# Greasy Strands, Charged Rim: Fitting an Antibody to ThiS

Our target is the sulfur carrier protein ThiS from Helicobacter, a small protein that carries sulfur for thiamin synthesis. The site poses a mixed chemical problem. Strands offer a greasy surface, while the loops beside them bring acids, bases and exposed backbone. A binder must bury oily side chains on the first without leaving charges stranded on the second.

The binder is an antibody Fv, with a heavy chain (HC) and a light chain (LC). Binding is judged on the computer, by how a model rates each interface; the structures are modelled too, and nothing here is measured. Numbering runs sequentially along each chain.

Target sequence: MQVRLNGKNISTQTTTLLHLLQEYKIDTKSIAVAINLEVIKRDKWDTHSLKEGDTIECLTFLGGG

Starting binder: VH: QVQLVQSGAEVKKPGSSVKVSCKTSGGDFDDFVINWVRQAPGQGPEWMGRVFALFGTTNYAQKFQGRITITADKSTSTAYMELSSLTSEDTAIYYCARLYVRGRRRSLGYWGQGTLVTVSS VL: QSVLTQPPSASGTPGQRVTISCSGSSSNIGAYGVNWYQHLPGTAPKLLMSSNNYRASGVPARFSGSKSGTSASLAISGLRSEDEADYYCASLEARTLDWVFGGGTKLTVL

Modelled complex:
């Protein structure tokens, strides 16, 4: 499926948010994640299903567009 | 009850900068995503950008990239929008608005009262 | 030029039903639906409808909305003089999640 991760279009075979973050080796310490402008609570990352065309933003203190 | 209160009207010269404040109350500021929208005379609204208050992450409309800075200050529950290199085309009412998300619904549900910025020589 | 297209004006007499159209594309209205705002000069914009047909809290039931493909409509039944205002449609643009707006419709009641 195709999603947008931190401003880049990517292709993935993963189906959950947690697996996508692991696939791209995202450092998950001290971050939040928004999908289509909705912040997804950390305890939901392993069950949150990805959908075609999702826009995923990792929010960090060092973050910025 | 969420409220957004903006700073007062400003008159600016071309080439200068303006910084508009948006003080929030009623709710947890860390949950806020503050959007900035302007409306020039005779035109429809124009989205400028947003800040996720939690970590200060921003998204900017391409038109304003390079001259807009949006920030959030948790200690005062206040968002700011700064626009530089002003021209007369930047004369508009500037609004802050809070994003509302529930299920498939995404909207700007709460708006500040607006800040008139007039750019004239 | 606004991304979404609205008629610049609409009119009706008290008690009538008026509709305001909004035309977009598959990447905005088609993907994210439409929101509607009422704007009275000198006040903040007010959310009327979200996700096409969900009325915001406190909005009278005589306001309703619909979407068909990439186009949307706001309907006001039982038109009242206080409904005289500017009305804006809005949507999100897919991928960037920028808000996009119509140019507005000035509704005159008389």
């Amino acid at each position: 499926m195709q999603v947008r991760l931190n401003g880049k279009n990517i292709s993935t075979q993963t189906t959950t948010l947690l697996h996508l973050l692991q696939e791209y080796k995202i450092d998950t310490k001290s971050i939040a994640v928004a999908i289509n402008l909705e912040v997804i609570k950390r305890d939901k990352w392993d069950t949150h299903s990805l959908k075609e065309g999702d826009t995923i933003e990792c929010l960090t203190f060092l973050g910025g567009g | 009850q969420v409220q957004l209160v903006q700073s007062g009207a400003e008159v600016k010269k071309p080439g200068s900068s303006v910084k508009v404040s948006c003080k929030t109350s009623g709710g947890d500021f860390d949950d806020f995503v503050i959007n900035w929208v302007r409306q020039a005379p005779g035109q429809g609204p124009e989205w400028m950008g947003r800040v996720f208050a939690l970590f200060g992450t921003t998204n900017y409309a391409q038109k304003f990239q390079g001259r807009i800075t949006i920030t959030a200050d948790k200690s005062t529950s206040t968002a700011y929008m700064e626009l530089s290199s002003l021209t007369s085309e930047d004369t508009a009412i500037y609004y802050c608005a809070r994003l509302y998300v529930r299920g498939r619904r995404r909207s700007l549900g709460y708006w500040g009262q607006g800040t008139l910025v007039t750019v004239s020589s | 030029q606004s991304v979404l297209t609205q008629p610049p004006s609409a009119s009706g007499t008290p008690g009538q039903r008026v509709t305001i159209s909004c035309s977009g594309s598959s990447s905005n209205i088609g993907a994210y639906g439409v929101n509607w705002y009422q704007h009275l000069p000198g006040t903040a914009p007010k959310l009327l409808m979200s996700s096409n047909n969900y009325r915001a809290s406190g909005v009278p039931a005589r306001f309703s909305g619909s979407k068909s493909g990439t186009s949307a409509s706001l309907a006001i039944s039982g038109l009242r003089s206080e409904d005289e205002a500017d009305y804006y449609c809005a949507s999100l643009e897919a991928r960037t999640l920028d808000w996009v707006f119509g140019g507005g419709t000035k509704l005159t009641v008389l």

In the starting model, HC F52 and F55 cover the strands around target A34 and L59. HC L99 and LC L97 sit against target L37, and HC R106 reaches target N36 and E38. Each candidate below is compared with the baseline, the best design so far.

## The H2 loop, over L37 and the strands

Does HC R50→Y cost us anything in predicted binding to the target? No, it gains predicted binding, and it becomes the baseline. R50 rests on target L37, and so does Y50. The pose shifts: F52 now reaches L37 but leaves L59, while F55 picks up V33 and A34 and gives up I31 and T60. A neutral aromatic ring probably suits greasy L37 better than a charged arginine does.

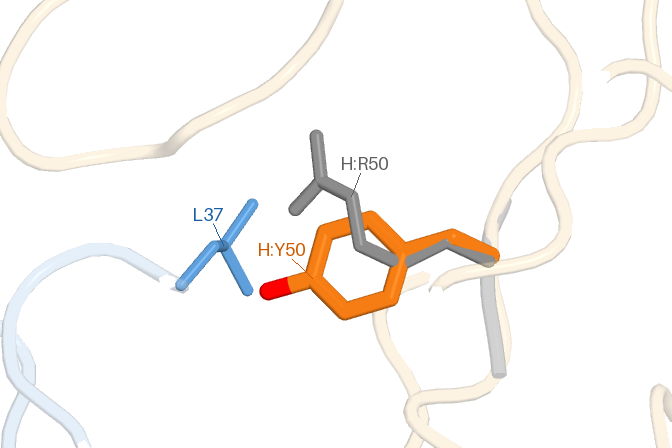
Close-up of HC R50→Y with the old binder laid onto the new pose: old side chain gray, new one orange, target L37 blue. Dashes in these pictures mark polar contacts in a single prediction; only those that persist from model to model count as bonds in the text.

Would HC F52→Y + L54→Y + T57→I + R104→L be a gain or a loss for predicted binding to the target? A loss, and a large one; the baseline stays. In the baseline, F52 covers A34 and L37, L54 grazes A32, V39 and L59, and T57 hydrogen-bonds to E57. R104 lies near K51, a like charge. The model finds no reliable placement for the candidate, so its new contacts are unknown. Isoleucine's side chain cannot hydrogen-bond to E57, which may contribute, but the four replacements cannot be separated.

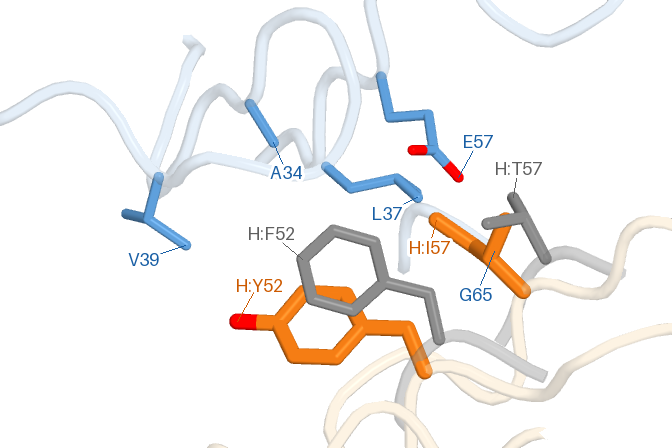
Close-up of HC F52→Y and T57→I, the candidate laid onto the earlier design's pose, with target A34, L37, V39, E57 and G65.

Give a verdict on HC F52→N + L99→V + LC R95→I + L97→V: tighter, looser, or same predicted binding? Much looser, by prediction, so the baseline is kept. HC F52 and L99 and LC L97 all press on target L37, and LC L97 also touches N36 and T55. LC R95 lies on G53 and hydrogen-bonds to R4 through its own backbone. No dependable pose emerges for the candidate. Three of the replacements shrink oily side chains around L37, a likely shared weakness, though none is tested alone.

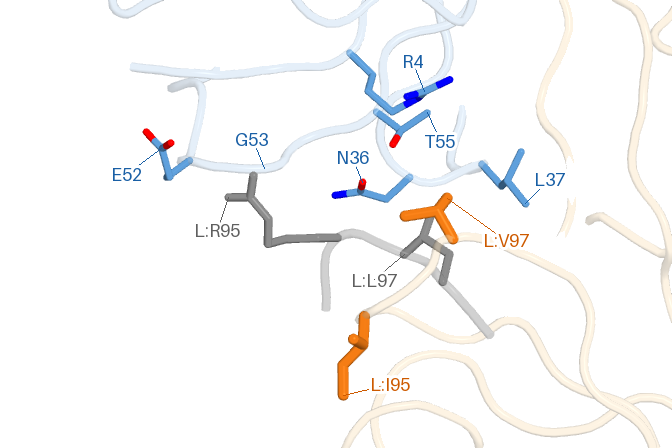
Close-up of LC L97→V and R95→I, with target R4, N36, L37, E52, G53 and T55.

## The H3 loop, along N36 and E38

Does HC Y100→E + R102→S + G103→N + R106→H cost us anything in predicted binding to the target? No, it gains predicted binding, and all four replacements enter the baseline. Position 100 has no steady target contact before or after. R102 has none either, while S102 lightly touches E38. Residue 103 keeps its backbone hydrogen bond to E38, and the side chain at 106 keeps its own to the backbone of N36. Nearby, F52 adds E57, L54 adds A32, and R104 adds a backbone hydrogen bond to E38. Those extra contacts fit the gain, but no single replacement can claim it.

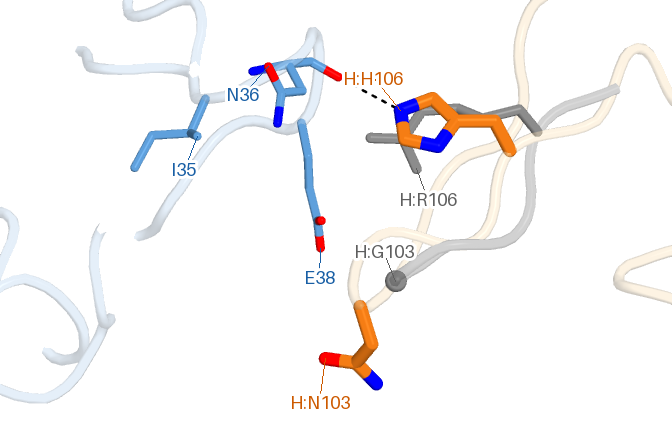
Close-up of HC R106→H and G103→N, with target I35, N36 and E38.

## The strand face and the light-chain edge

Would HC F52→M + F55→N + H106→T + LC R95→S be a gain or a loss for predicted binding to the target? A loss, again large, and the baseline stands. F55 spreads over A32, V33, A34, E57, C58 and L59, and F52 covers A34, L37, V39 and E57. H106 holds the backbone of N36, while LC R95 meets G53 and T55. The candidate has no trustworthy pose. Small, polar asparagine is probably a poor stand-in for F55 on this oily face, but the other three replacements may matter too.

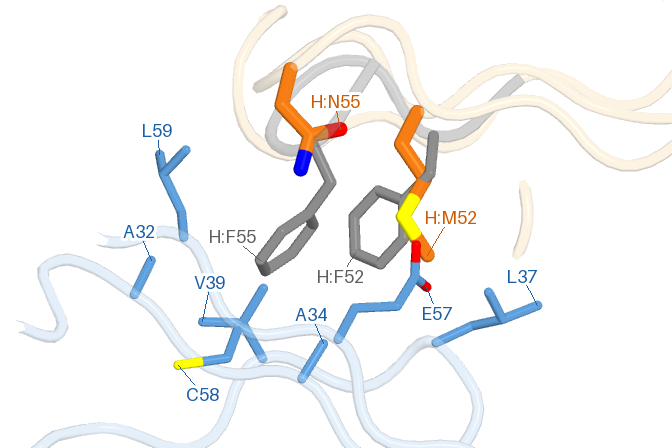
Close-up of HC F55→N and F52→M, the candidate laid onto the earlier design's pose, with target A32, A34, L37, V39, E57, C58 and L59.

Give a verdict on HC D31→L + Y50→F + L54→A + LC R95→W: tighter, looser, or same predicted binding? Much looser, as the model sees it; the baseline is unchanged. Yet contacts are mostly kept or added. L31 settles on V39, which D31 only grazed, and F50 stays on L37. LC W95 keeps the backbone hydrogen bond to T55 and spreads over Q2, V3, R4 and G53. Against that, A54 loses L54's hold on A32, and F52 leaves E57. These losses seem too small to explain so large a drop.

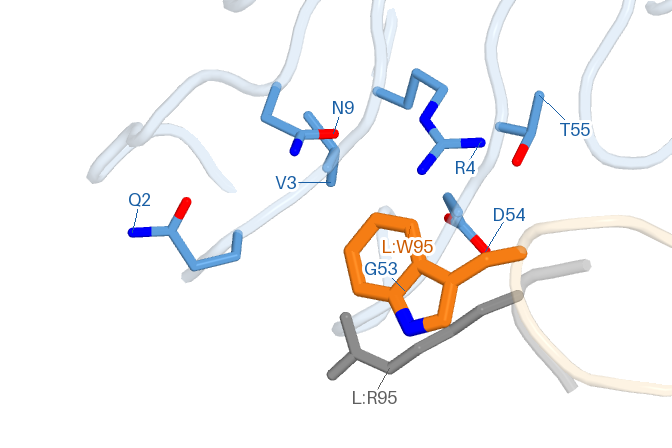
Close-up of LC R95→W, with target Q2, V3, R4, N9, G53, D54 and T55.

## From E38 to K51 and D54

Does HC Y50→M + V101→I + R104→Q + LC Y32→S cost us anything in predicted binding to the target? Yes, a great deal of predicted binding is lost, and the baseline holds. HC Y50 sits on L37, V101 lies against E38, and LC Y32 brushes N36. HC R104 does the most: a salt bridge with D54, a side-chain hydrogen bond to the backbone of S49, a backbone one to E38, and packing on K51. The new pose is too uncertain to read. Neutral glutamine cannot form that salt bridge, a plausible part of the loss.

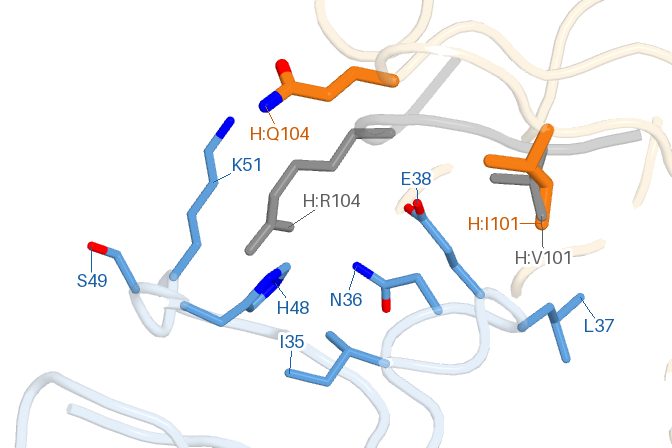
Close-up of HC R104→Q and V101→I, the candidate laid onto the earlier design's pose, with target I35, N36, L37, E38, H48, S49 and K51.

Would HC Y50→K + F55→R + S102→V + LC Y32→G be a gain or a loss for predicted binding to the target? A loss, and a large one, so the baseline remains. HC Y50 covers L37 and F55 the strand residues from A32 to A34 and E57 to L59; HC S102 and LC Y32 only graze E38 and N36. No placement of the candidate can be trusted. Two of the replacements put positive charge where aromatic rings meet mostly greasy surface, which likely hurts, though the set is tested only as a whole.

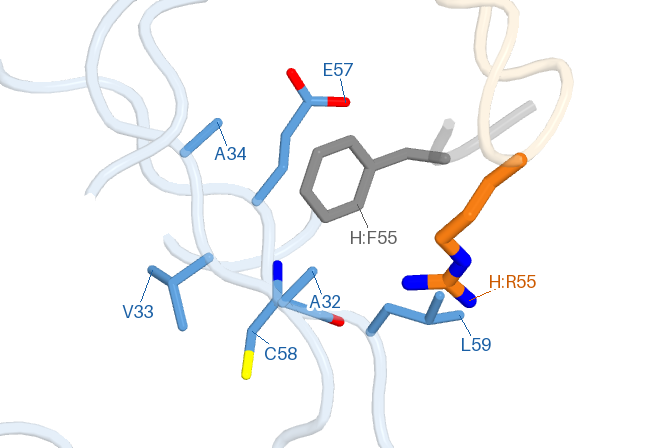
Close-up of HC F55→R, the candidate laid onto the earlier design's pose, with target A32, V33, A34, E57, C58 and L59.

Give a verdict on HC D31→N + F52→Y + S102→E + H106→R: tighter, looser, or same predicted binding? Looser, by a plain margin in the prediction; the baseline stays. R106 keeps the hydrogen bond to the backbone of N36 and adds a salt bridge with E38, as does R104. But Y52 loses V39, N31 and E102 have no steady contact, V33 leaves L37, L54 leaves A32, and N103 drops its backbone hydrogen bond to E38. E102 shares E38's negative charge, so repulsion may contribute.

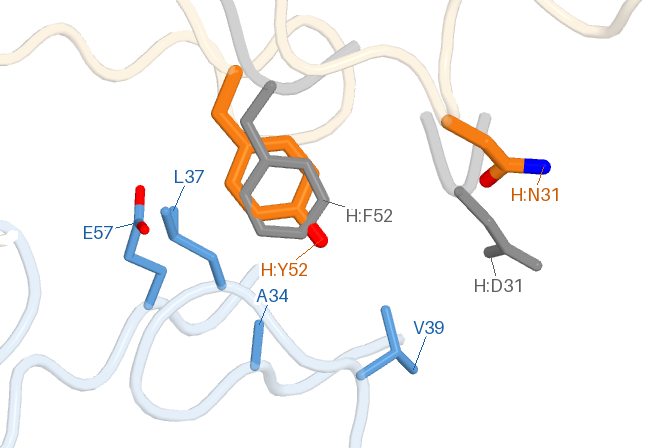
Close-up of HC F52→Y and D31→N, with target A34, L37, V39 and E57.

Does HC Y50→K + R104→Y + LC Y32→F + L97→F cost us anything in predicted binding to the target? Yes, predicted binding falls sharply, and the baseline is kept. HC Y50 rests on L37, LC L97 packs against N36, L37 and T55, and LC Y32 skims N36. HC R104 bridges to D54 and holds S49's backbone. The candidate's pose is unresolved. Tyrosine lacks the positive charge that pairs with D54, one likely cost among four untested singly.

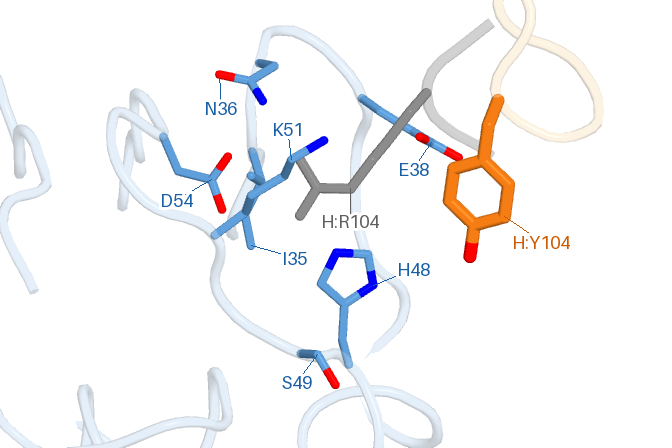
Close-up of HC R104→Y, the candidate laid onto the earlier design's pose, with target I35, N36, E38, H48, S49, K51 and D54.

Would HC Y50→R + F52→P + F55→K + S102→N be a gain or a loss for predicted binding to the target? A loss, once more large, and the baseline is untouched. Y50, F52 and F55 together cover L37 and the strands, while S102 just touches E38. The model offers no firm pose for their replacements. All three aromatic rings vanish at once, and two become positive charges, a likely mismatch with this oily surface.

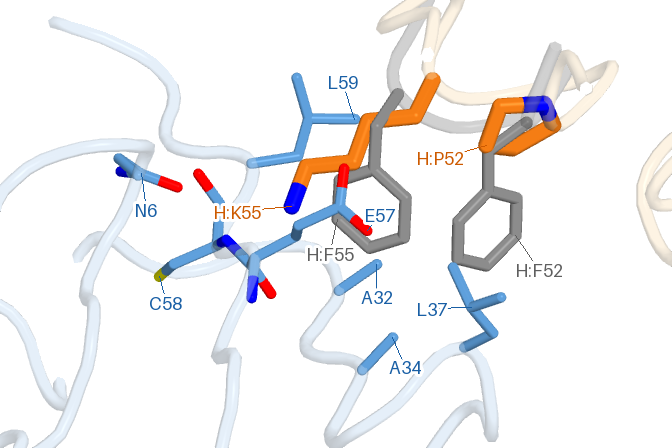
Close-up of HC F55→K and F52→P, the candidate laid onto the earlier design's pose, with target N6, A32, A34, L37, E57, C58 and L59.

## The base and tip of H3

Give a verdict on HC V101→T: tighter, looser, or same predicted binding? About the same, so the baseline keeps V101. Both side chains lie against E38. Valine and threonine are close in size, which probably explains why the model hardly distinguishes them.

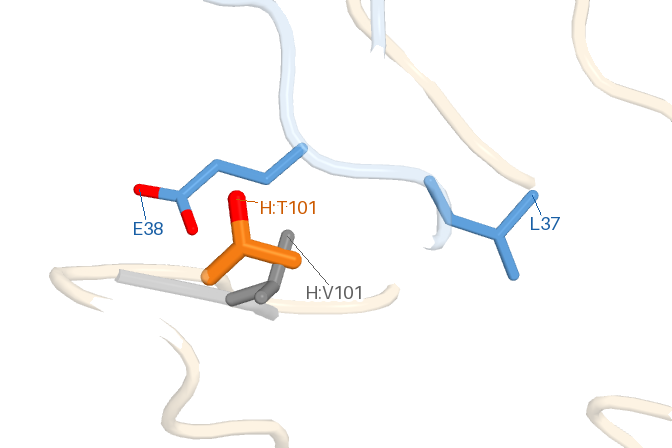
Close-up of HC V101→T, with target L37 and E38.

Does HC Y50→R + S102→R + N103→D + H106→R cost us anything in predicted binding to the target? Yes, predicted binding drops heavily, and the baseline remains. R50 still touches L37, and R106 keeps N36 while gaining a salt bridge with E38. However, the pose shifts, R102 and D103 have no steady contact, and the backbone hydrogen bond from 103 to E38 is gone. V33 leaves L37, F52 leaves V39, and T57 loses its hydrogen bond to E57. D103 brings a negative charge near E38, perhaps one source of trouble.

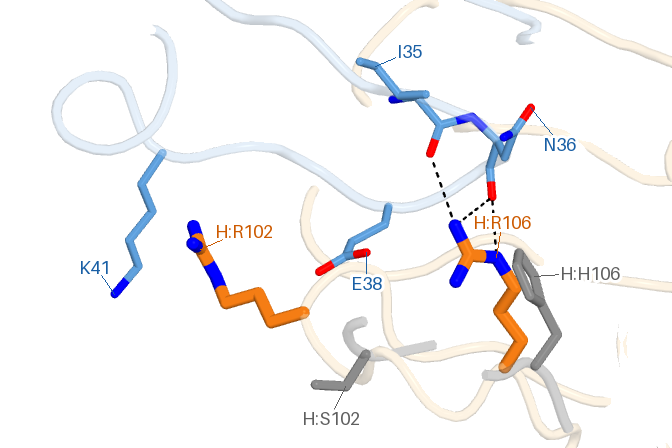
Close-up of HC H106→R and S102→R, with target I35, N36, E38 and K41.

Would HC L99→E be a gain or a loss for predicted binding to the target? A loss, and a large one for a single replacement; the baseline keeps L99. Leucine packs firmly on L37, while E99 merely grazes it. Around it, H106 trades its hydrogen bond to N36's backbone for packing, and the backbone hydrogen bonds from HC R104 to E38 and LC R95 to T55 disappear. A charged side chain most likely pays a penalty against greasy L37.

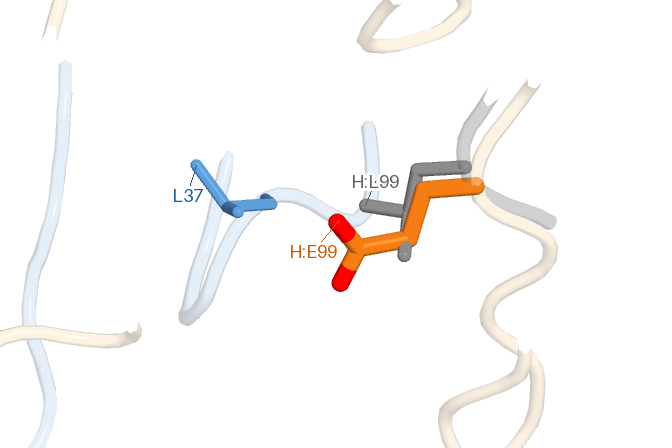
Close-up of HC L99→E, with target L37.

Give a verdict on HC A53→P + T57→S + V101→T + S102→N: tighter, looser, or same predicted binding? Tighter, according to the model, and the baseline takes on all four. S57 keeps the hydrogen bond to E57 without the packing, T101 stays against E38, and N102 touches E38 as lightly as S102 did. Position 53 has no steady contact either way. F52 even leaves E57, and LC R95 loses its backbone hydrogen bond to T55. The contacts do not explain this gain.

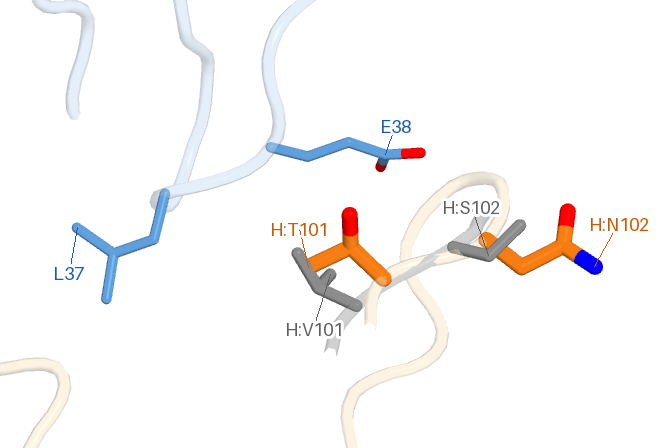
Close-up of HC V101→T and S102→N, with target L37 and E38.

Does HC Y50→R + T101→V + N102→R + N103→G cost us anything in predicted binding to the target? Yes, much predicted binding is lost, and the baseline stays. Each replaced position keeps its earlier type of contact: 50 with L37, and 101, 102 and 103 with E38. The pose shifts, though. V33 leaves L37, and F52 swaps A34 and V39 for L59. D31 gains a salt bridge with K41, and F55 gains S30. The lost oily packing plausibly outweighs these additions.

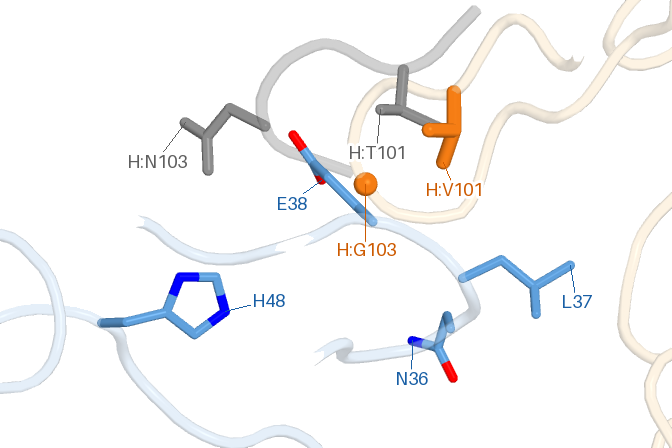
Close-up of HC T101→V and N103→G, with target N36, L37, E38 and H48.

Would HC D31→Y + F55→L + T101→I + LC Y32→P be a gain or a loss for predicted binding to the target? A loss, and a large one; the baseline holds. HC Y31 gains V39 and I101 stays on E38, but L55 keeps only E57 of F55's six partners. LC P32 loses Y32's hydrogen bond to N36, and the backbone hydrogen bonds from HC N103 and R104 to E38 vanish. LC R95 regains its own to T55. Leucine's smaller, non-aromatic side chain probably cannot cover what F55 did.

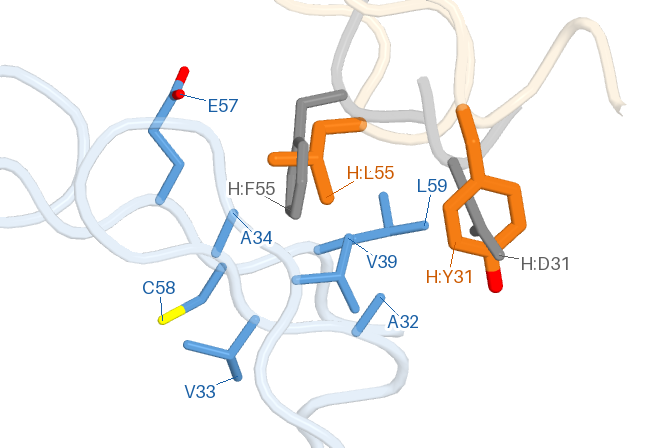
Close-up of HC F55→L and D31→Y, with target A32, V33, A34, V39, E57, C58 and L59.

## The finished interface

The best design overall is the last baseline. It differs from the start by HC R50→Y + A53→P + T57→S + Y100→E + V101→T + R102→N + G103→N + R106→H, with the light chain unchanged. It is predicted to bind far better than the start.

Final binder: VH: QVQLVQSGAEVKKPGSSVKVSCKTSGGDFDDFVINWVRQAPGQGPEWMGYVFPLFGSTNYAQKFQGRITITADKSTSTAYMELSSLTSEDTAIYYCARLETNNRRHSLGYWGQGTLVTVSS VL: QSVLTQPPSASGTPGQRVTISCSGSSSNIGAYGVNWYQHLPGTAPKLLMSSNNYRASGVPARFSGSKSGTSASLAISGLRSEDEADYYCASLEARTLDWVFGGGTKLTVL

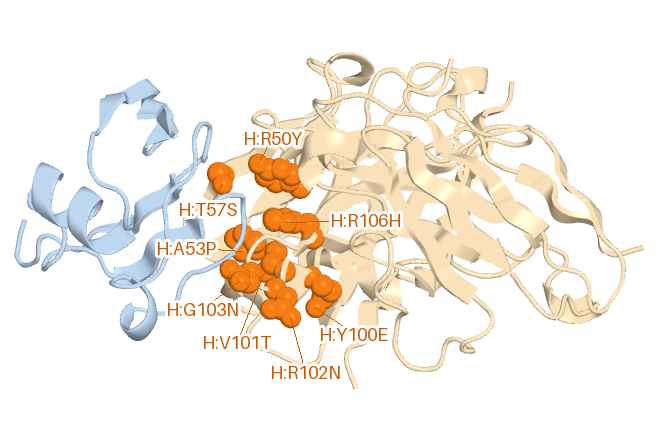
The whole final complex, target pale blue and binder pale orange, with the side chains that differ from the start as orange spheres.

## What this target wants from a binder

The predictions favor oily side chains over L37 and the strands. The clearest evidence comes from single replacements: HC 50 prefers tyrosine to arginine, and HC 99 wants leucine, not an acid. Phenylalanine at HC 52 and 55 and leucine at LC 97 look valuable, but their alternatives are tested only in groups.

Around the rim, the predictions favor matched polar contacts: a small hydroxyl side chain at HC 57 for E57, arginine at HC 104 for D54 and S49's backbone, and tyrosine at LC 32 for N36. Histidine at HC 106 holds N36's backbone; arginine can too, and its extra salt bridge with E38 does not rescue the groups that carry it. HC 101 tolerates valine or threonine.

What to avoid, as far as the predictions go, is charge over L37 or the strand face, and probably added acid beside E38. More contacts do not guarantee a better prediction, so replacements that arrived together deserve testing one at a time.